# A minibinder for a muconolactone isomerase domain-containing protein

The target was a muconolactone isomerase domain-containing protein from the Bacteroidota/Chlorobiota group.

Target sequence: MASPQLYMAELDLPVPFTQEFISLIPAQRLAIGKLMTAGAVLSISVAADRSKAWTIISAKSEEQAREIISKFPISNMIRYTLRPLFVHETVDMGLPKMSMN

Starting binder: SVREEVEELLRRARRLIEEIEEASGGDEDDFDIKLLWSIFEELEYQAEYTDDIEEVLNIIEAFLEYVEEVAEERRR

Co-folded model of the target and the binder:
């Protein structure tokens, strides 16, 4: 049984945040929350200087991962790269994933 | 003045972010709270040093809308 593929998306955010970008943050946060609930996004991190964000996307293919990003409210204000992940290990607050290392 | 409006909106944003923290149990690792403070601190800096205070006002107005939405969400 094949597992879905994981992709690290590295997003280049506007520096500094523009009025347009800030106005989209509520919609972006809502969209990411829905994707996290659906299991399509596993994590989101933002750099301390807000210049970059990283998100791990679970998708059947790179094409599907790009489609997910294309639907972000902020998609036309960012550039990004995708890198498929061979392995991903994290501390999971929802045990028992920690027992699988 | 525009600078006075900027200062008033920043004070209002600060109060709302503090209310959001209280409503959220003081969770220092809350994603939205950290993001709000990070943006707020940047806007304070811009307000002090910008050569285009009207653009900063516009940015602060957009930011305040985001802050108000989070505050409203956390009151529920």
């Amino acid at each position: 049984m094949a597992s879905p593929q994981l992709y690290m998306a590295e997003l280049d955010l506007p520096v500094p945040f523009t009025q347009e970008f800030i106005s989209l943050i509520p919609a972006q946060r809502l969209a990411i929350g829905k994707l996290m609930t659906a299991g399509a996004v596993l994590s989101i991190s933002v750099a301390a200087d807000r210049s970059k964000a990283w998100t791990i996307i679970s998708a059947k293919s790179e094409e599907q991962a790009r489609e997910i990003i294309s639907k972000f409210p902020i998609s036309n204000m960012i550039r990004y790269t995708l890198r498929p992940l061979f392995v991903h290990e994290t501390v999971d607050m929802g045990l028992p994933k920690m027992s699988m290392n | 003045s525009v600078r006075e409006e900027v200062e008033e909106l920043l004070r209002r944003a600060r109060r709302l972010i503090e209310e959001i923290e209280e409503a959220s149990g003081g969770d220092e690792d809350d994603f939205d709270i950290k993001l709000l403070w990070s943006i707020f601190e940047e806007l304070e800096y811009q307000a002090e040093y910008t050569d285009d205070i009207e653009e900063v006002l516009n940015i602060i107005e957009a930011f305040l809308e985001y802050v108000e939405e989070v505050a409203e969400e956390r009151r529920r």

All structures and binding outcomes described here were computational predictions, and none was measured.

## The contact with the target's Arg50

The first mutant combined Glu42→Asp and Phe63→Leu. On binder helix 2, Glu42 had packed against the target's loop residue Arg50 and formed a salt bridge with it, while Phe63, on helix 3, only grazed target Ile22. With these mutations, the predicted hold on the target tightened, and the mutant became the current lead. Asp42 kept the salt bridge without the packing, and Leu63 still grazed Ile22. Binder Leu35, Ile39 and Asn58 gained contacts with target Ile25, Ile22 and Gln19, respectively. The helices may have settled more closely, though neither mutation could be credited alone.

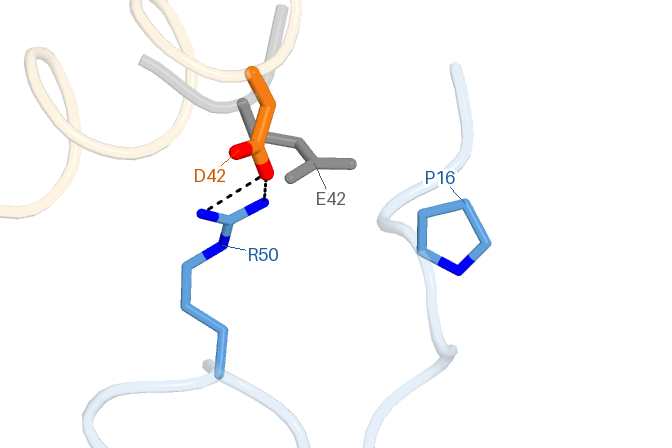
Glu42→Asp beside target Pro16 and Arg50, with the old side chain in gray, the new one in orange and target residues in blue. Throughout, dashed lines are the polar contacts of just the one model drawn; the description keeps to bonds found in a majority of the models.

## The nonpolar faces of helices 2 and 3

Phe31→Glu changed a helix 2 residue that lay against target Arg29 and the strand residues Ile44 and Val46. If this mutation were made, the models indicated, binding would be severely compromised, so it was dropped. No reliable bound arrangement emerged. Glutamate might in principle pair with arginine, but putting a charge against two nonpolar side chains probably cost much more than that could repay.

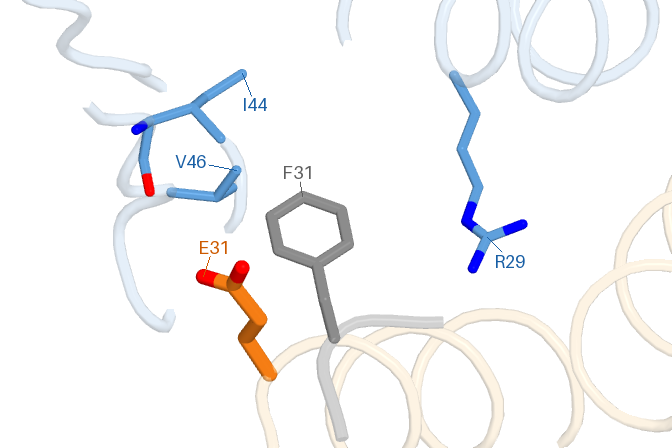
Phe31→Glu with target Arg29, Ile44 and Val46.

Next came Ile39→Tyr with Ala62→His. Binder Ile39 had touched target Phe17 and Ile22, and binder Ala62 also rested on Ile22. Adding the pair was expected to make binding far weaker, and the current lead stayed. The mutant could not be placed with confidence. Two larger, more polar side chains may have crowded the surface around Ile22.

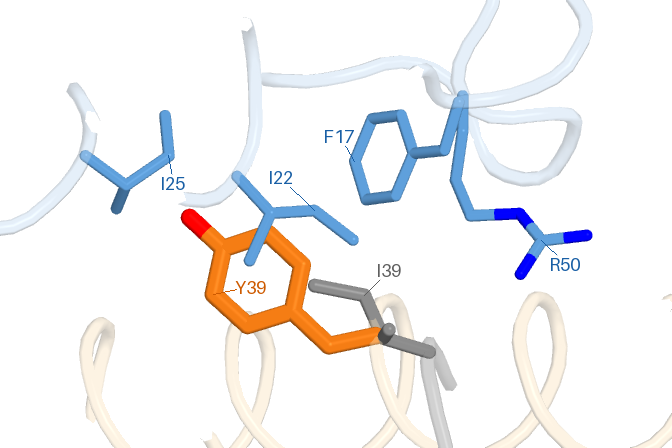
Ile39→Tyr with target Phe17, Ile22, Ile25 and Arg50.

Phe31→Asp and Tyr66→Met replaced two of the binder's rings: Phe31 on target Arg29, Ile44 and Val46, and Tyr66, from helix 3, on target Ile25 and Pro26. The modelled grip loosened greatly, and both were discarded. There was no dependable complex to inspect. Aspartate likely shared glutamate's difficulty at position 31, leaving the effect of Met66 unknown.

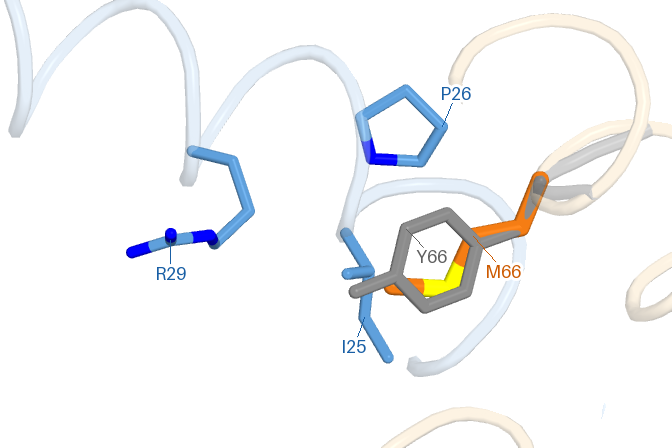
Tyr66→Met, laid onto the earlier design's pose, with target Ile25, Pro26 and Arg29.

The same two positions, with the same original contacts, were then changed by Phe31→Tyr and Tyr66→Arg. Binding was predicted to be badly compromised, and neither was kept. Again, no convincing pose appeared. Tyr31 may have pushed a hydroxyl into nonpolar surroundings, or Arg66 may have been repelled by target Arg29 while giving up a ring that suited Pro26.

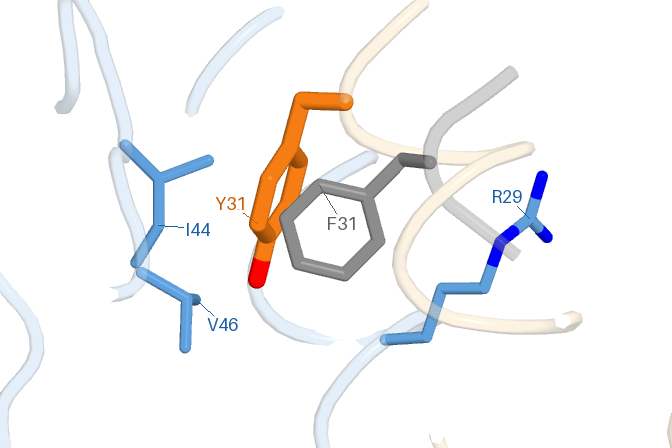
Phe31→Tyr with target Arg29, Ile44 and Val46.

## Around the target's Ile22 and Arg29

Ala62→Leu, on its own, enlarged the binder side chain resting on target Ile22. The mutation was expected to weaken binding greatly and was not adopted. Leu62 touched target Gln19 and Ser23 instead, and binder Ile39 also lost Ile22. Where helices approach closely, even a nonpolar side chain can act as a wedge. A lack of room here would also fit the earlier result with His62.

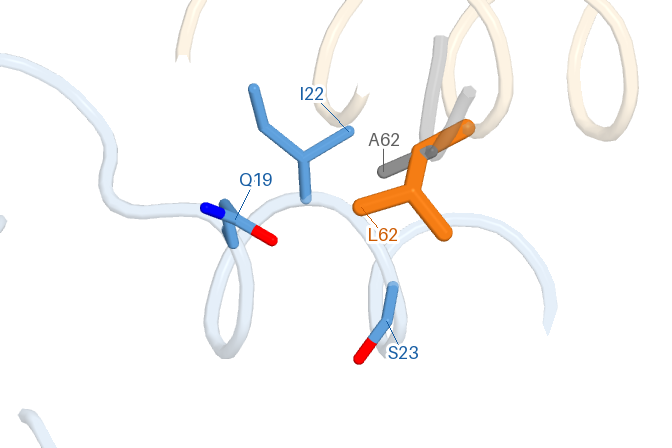
Ala62→Leu with target Gln19, Ile22 and Ser23.

Asp32→His altered the helix 2 residue that formed a salt bridge with target Arg29. With histidine there, the computed hold became far looser, and the current lead was unchanged. The modelling found no trustworthy placement. Histidine carries no negative charge, so losing the ion pair was the simplest explanation.

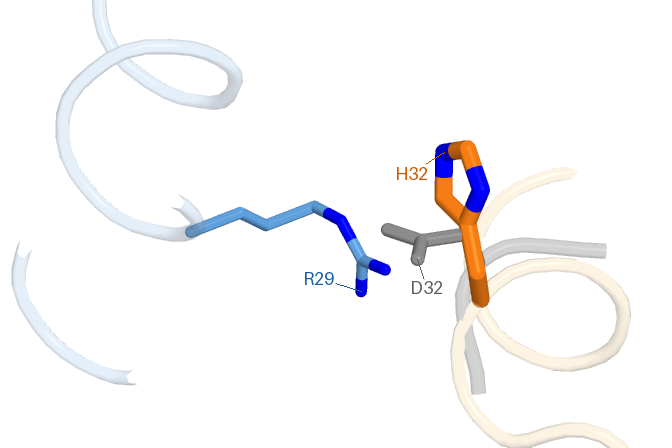
Asp32→His with target Arg29.

Phe31→Trp was paired with Glu69→Ile. Binder Phe31 had covered target Arg29, Ile44 and Val46, while Glu69, on helix 3, leaned on target Pro26. Predicted binding was compromised, and the pair was set aside. Ile69 kept Pro26, but Trp31 left both strand residues and merely brushed Arg29. Binder Asp32 and Tyr66 now packed against that arginine and Glu73 formed a salt bridge to it, while Ile39 lost target Ile22. The larger ring seemed not to fit, and the new contacts apparently did not compensate.

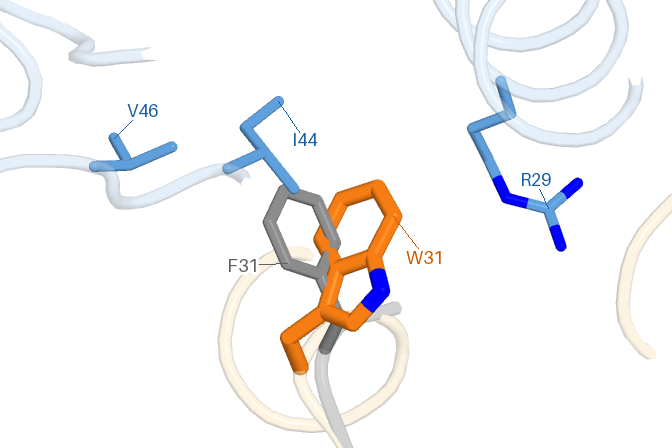
Phe31→Trp with target Arg29, Ile44 and Val46.

Phe31→Leu and Leu63→Met changed that same binder ring and the residue that skimmed target Ile22. Together they were expected to make binding weaker, so the current lead stood. Leu31 reached target Arg29 and Ile44 but not Val46, Met63 still only skimmed Ile22, and binder Asn58 lost target Gln19. Leucine probably offered suitable chemistry with too little reach, though Met63 could have contributed.

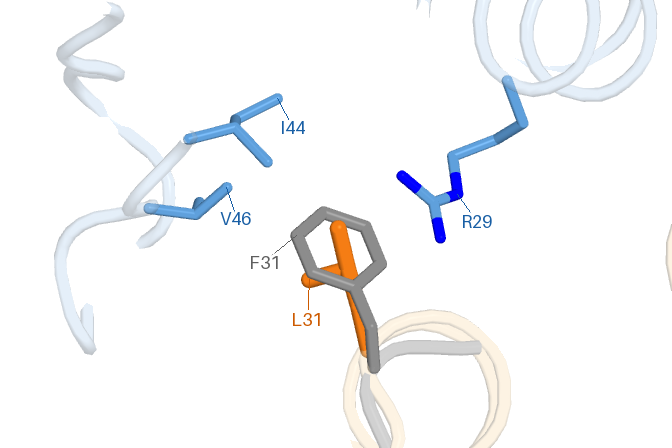
Phe31→Leu with target Arg29, Ile44 and Val46.

Leu35→Ile and Ile39→Asp fell one turn apart on helix 2, where Leu35 had met target Ile25 and Ile39 had met target Phe17 and Ile22. The predicted hold slackened sharply, and neither was carried forward. No credible complex was obtained. Burying aspartate against nonpolar residues was the likelier cause, although isoleucine's branching near the backbone may also have disturbed position 35.

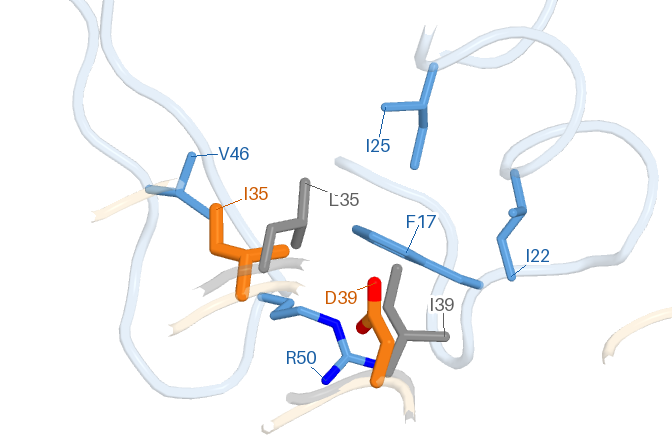
Ile39→Asp and Leu35→Ile, laid onto the earlier design's pose, with target Phe17, Ile22, Ile25, Val46 and Arg50.

## The contacts with the target's Pro26 and Phe17

Glu69→Ala trimmed the binder side chain lying against target Pro26. The models suggested that binding would be improved, and this mutant became the current lead. Ala69 still packed on the proline, so the contacts alone did not explain the gain. Alanine favors helices and spares a charge from sitting beside a nonpolar ring. Any similar benefit of removing the charge with Ile69 could have been masked by Trp31.

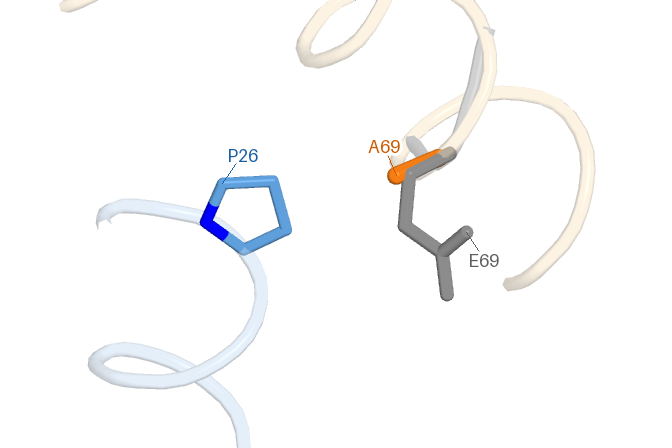
Glu69→Ala with target Pro26.

Phe31→Met came with Ile39→Val, changing the binder's contacts with target Arg29, Ile44 and Val46 and with target Phe17 and Ile22. Adding both was predicted to make binding much weaker, and they were dropped. Met31 kept all three partners, but Val39 retained only Phe17, and binder Leu35 lost target Ile25. Binder Ser38 gained packing on target Arg50, as did binder Ala62 on target Gln19. The nonpolar packing along helix 2 appeared to have thinned.

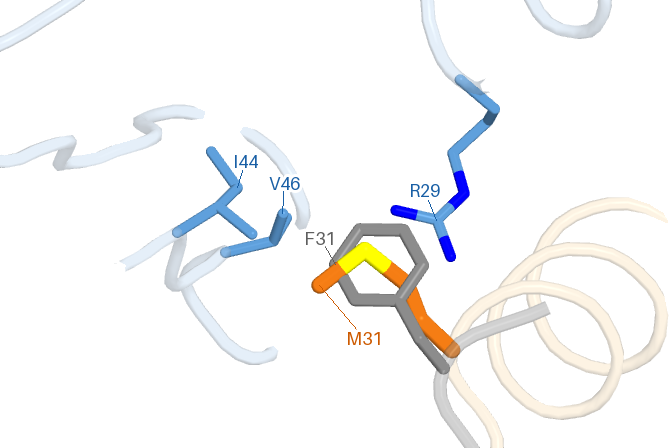
Phe31→Met with target Arg29, Ile44 and Val46.

Ile39→Val was then made alone, removing one carbon from the side chain touching target Phe17 and Ile22. The modelled hold loosened, and Ile39 was retained. Valine again reached only Phe17, probably filling the space less well. Because this loss was smaller than the double mutant's, Met31 had likely added its own penalty. A flexible chain can touch the same residues as a rigid ring without matching its fit.

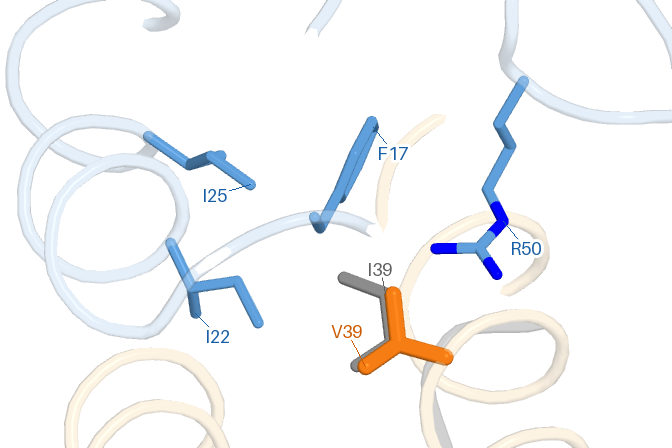
Ile39→Val with target Phe17, Ile22, Ile25 and Arg50.

## The target's Gln19 and Arg29

Asn58→Thr changed a helix 3 residue in only light contact with target Gln19. Predicted binding was essentially untouched, and the current lead remained. Thr58 made a similarly faint contact, and binder Ala62 picked up Gln19. This side chain seemed too peripheral to matter much.

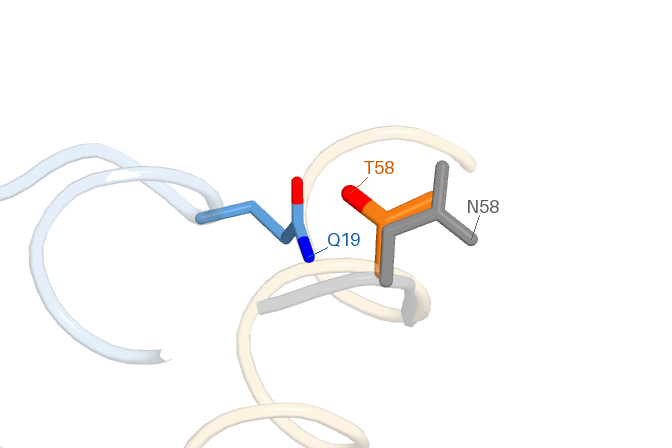
Asn58→Thr with target Gln19.

Glu55→Lys and Asn58→Gly followed, both on helix 3. Glu55 had no consistent target partner, and Asn58 just reached target Gln19. The pair was expected to make binding little different and was not taken up. Lys55 also had no stable contact, while Gly58 formed a backbone hydrogen bond to Gln19. An exposed hydrogen bond competes with water, and glycine tends to destabilize helices, which may explain the absence of a net gain.

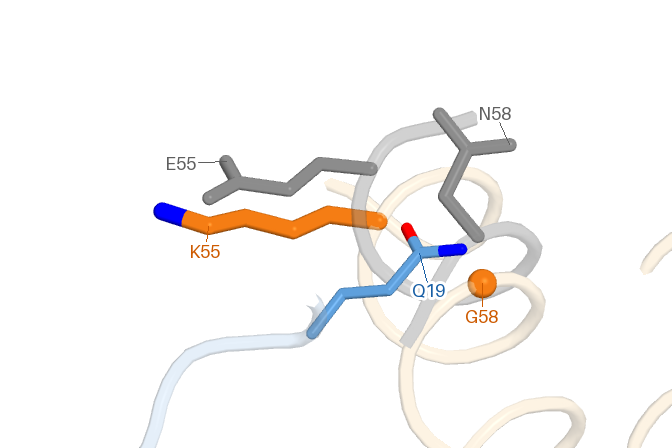
Asn58→Gly and Glu55→Lys with target Gln19.

Ile39→Tyr returned, now with Ala62→Met. Both original binder residues had rested on target Ile22, and Ile39 on target Phe17 as well. The computed hold became far looser, and both were rejected. No well-defined bound pose resulted. Methionine was the third larger residue at position 62 to accompany a large loss, consistent with crowding. Tyr39 was never tested alone, so its share remained uncertain.

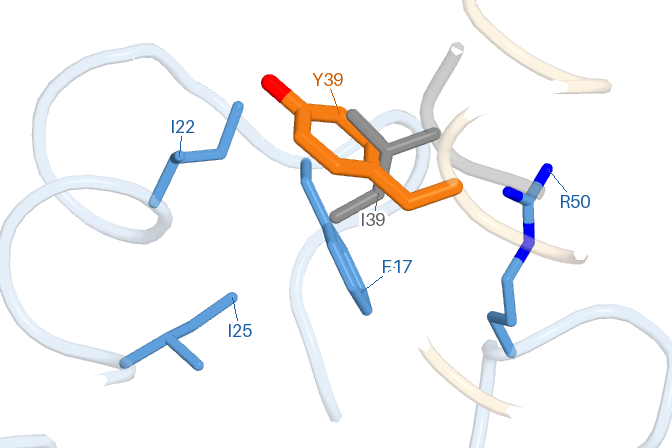
Ile39→Tyr with target Phe17, Ile22, Ile25 and Arg50.

Ile59→Leu and Val70→Thr both lay on helix 3, where Ile59 packed against target Gln19 and Val70 had no lasting target contact. The prediction was for improved binding, and the mutant became the current lead. Leu59 kept Gln19 and added the target's loop residue Thr18, while Thr70 still had no regular partner. Leucine's different branching may have extended the interface, although the two mutations were not separated. Binder Ile39 lost target Ile22, so that particular contact was evidently dispensable here.

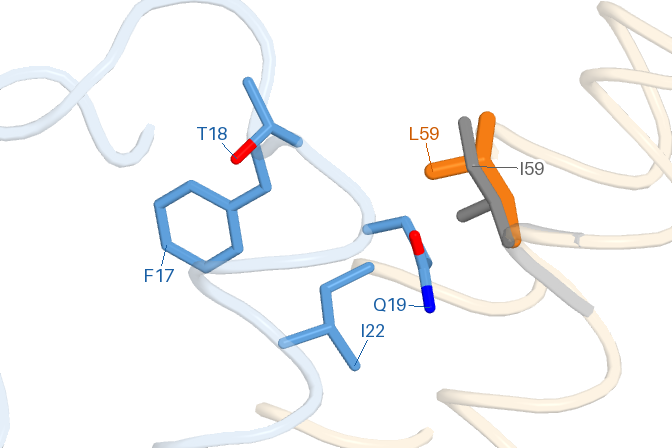
Ile59→Leu with target Phe17, Thr18, Gln19 and Ile22.

Asp32→Tyr put an aromatic ring in place of the binder's salt bridge partner for target Arg29. It was expected to make binding far weaker and was not kept. The mutant had no reliable position on the target. Rings can stack against arginine, but tyrosine, like histidine, apparently could not stand in for a compact negative charge.

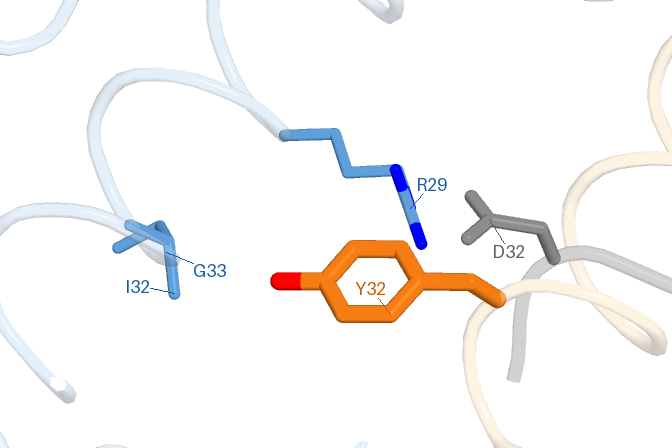
Asp32→Tyr with the target's Arg29, Ile32 and Gly33.

## The whole interface

The best design carried Glu42→Asp, Ile59→Leu, Phe63→Leu, Glu69→Ala and Val70→Thr. It was predicted to bind far better than the starting binder, with a confidently modelled interface.

Final binder: SVREEVEELLRRARRLIEEIEEASGGDEDDFDIKLLWSIFEDLEYQAEYTDDIEEVLNLIEALLEYVEATAEERRR

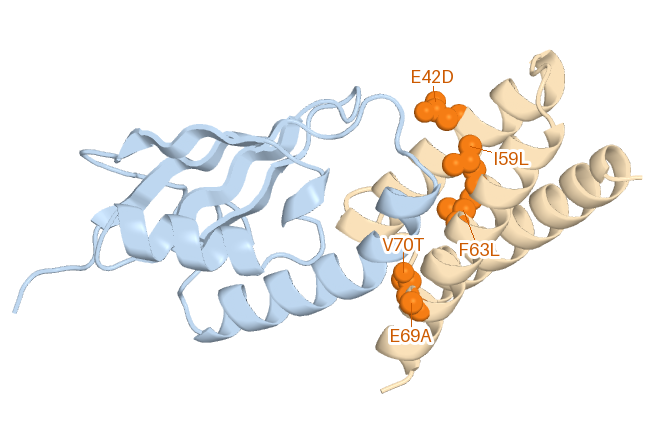
The final complex, with the target in pale blue, the binder in pale orange and side chains that differ from the start as orange spheres.

The predictions favored nonpolar packing flanked by acidic partners for two target arginines. On binder helix 2, they favored Phe31 across target Arg29, Ile44 and Val46, Leu35 against target Ile25 and Arg50, and Ile39 against target Phe17. Binder Asp32 paired with Arg29 and Asp42 with Arg50, which also formed a hydrogen bond with binder Ser38.

On helix 3, they favored alanine at position 62 against target Ile22 and at 69 against target Pro26. Binder Tyr66 covered target Ile25 and Pro26, though it was never varied alone. Leu59 reached target Thr18 and Gln19, while binder positions 55 and 58 seemed tolerant.

The predictions argued against replacing Phe31, especially with a charge, removing the acid at position 32, shortening Ile39 and adding bulk at position 62. Overall, they favored side chains sized to the available space, with negative charges directed at the target's arginines and kept off its nonpolar surface.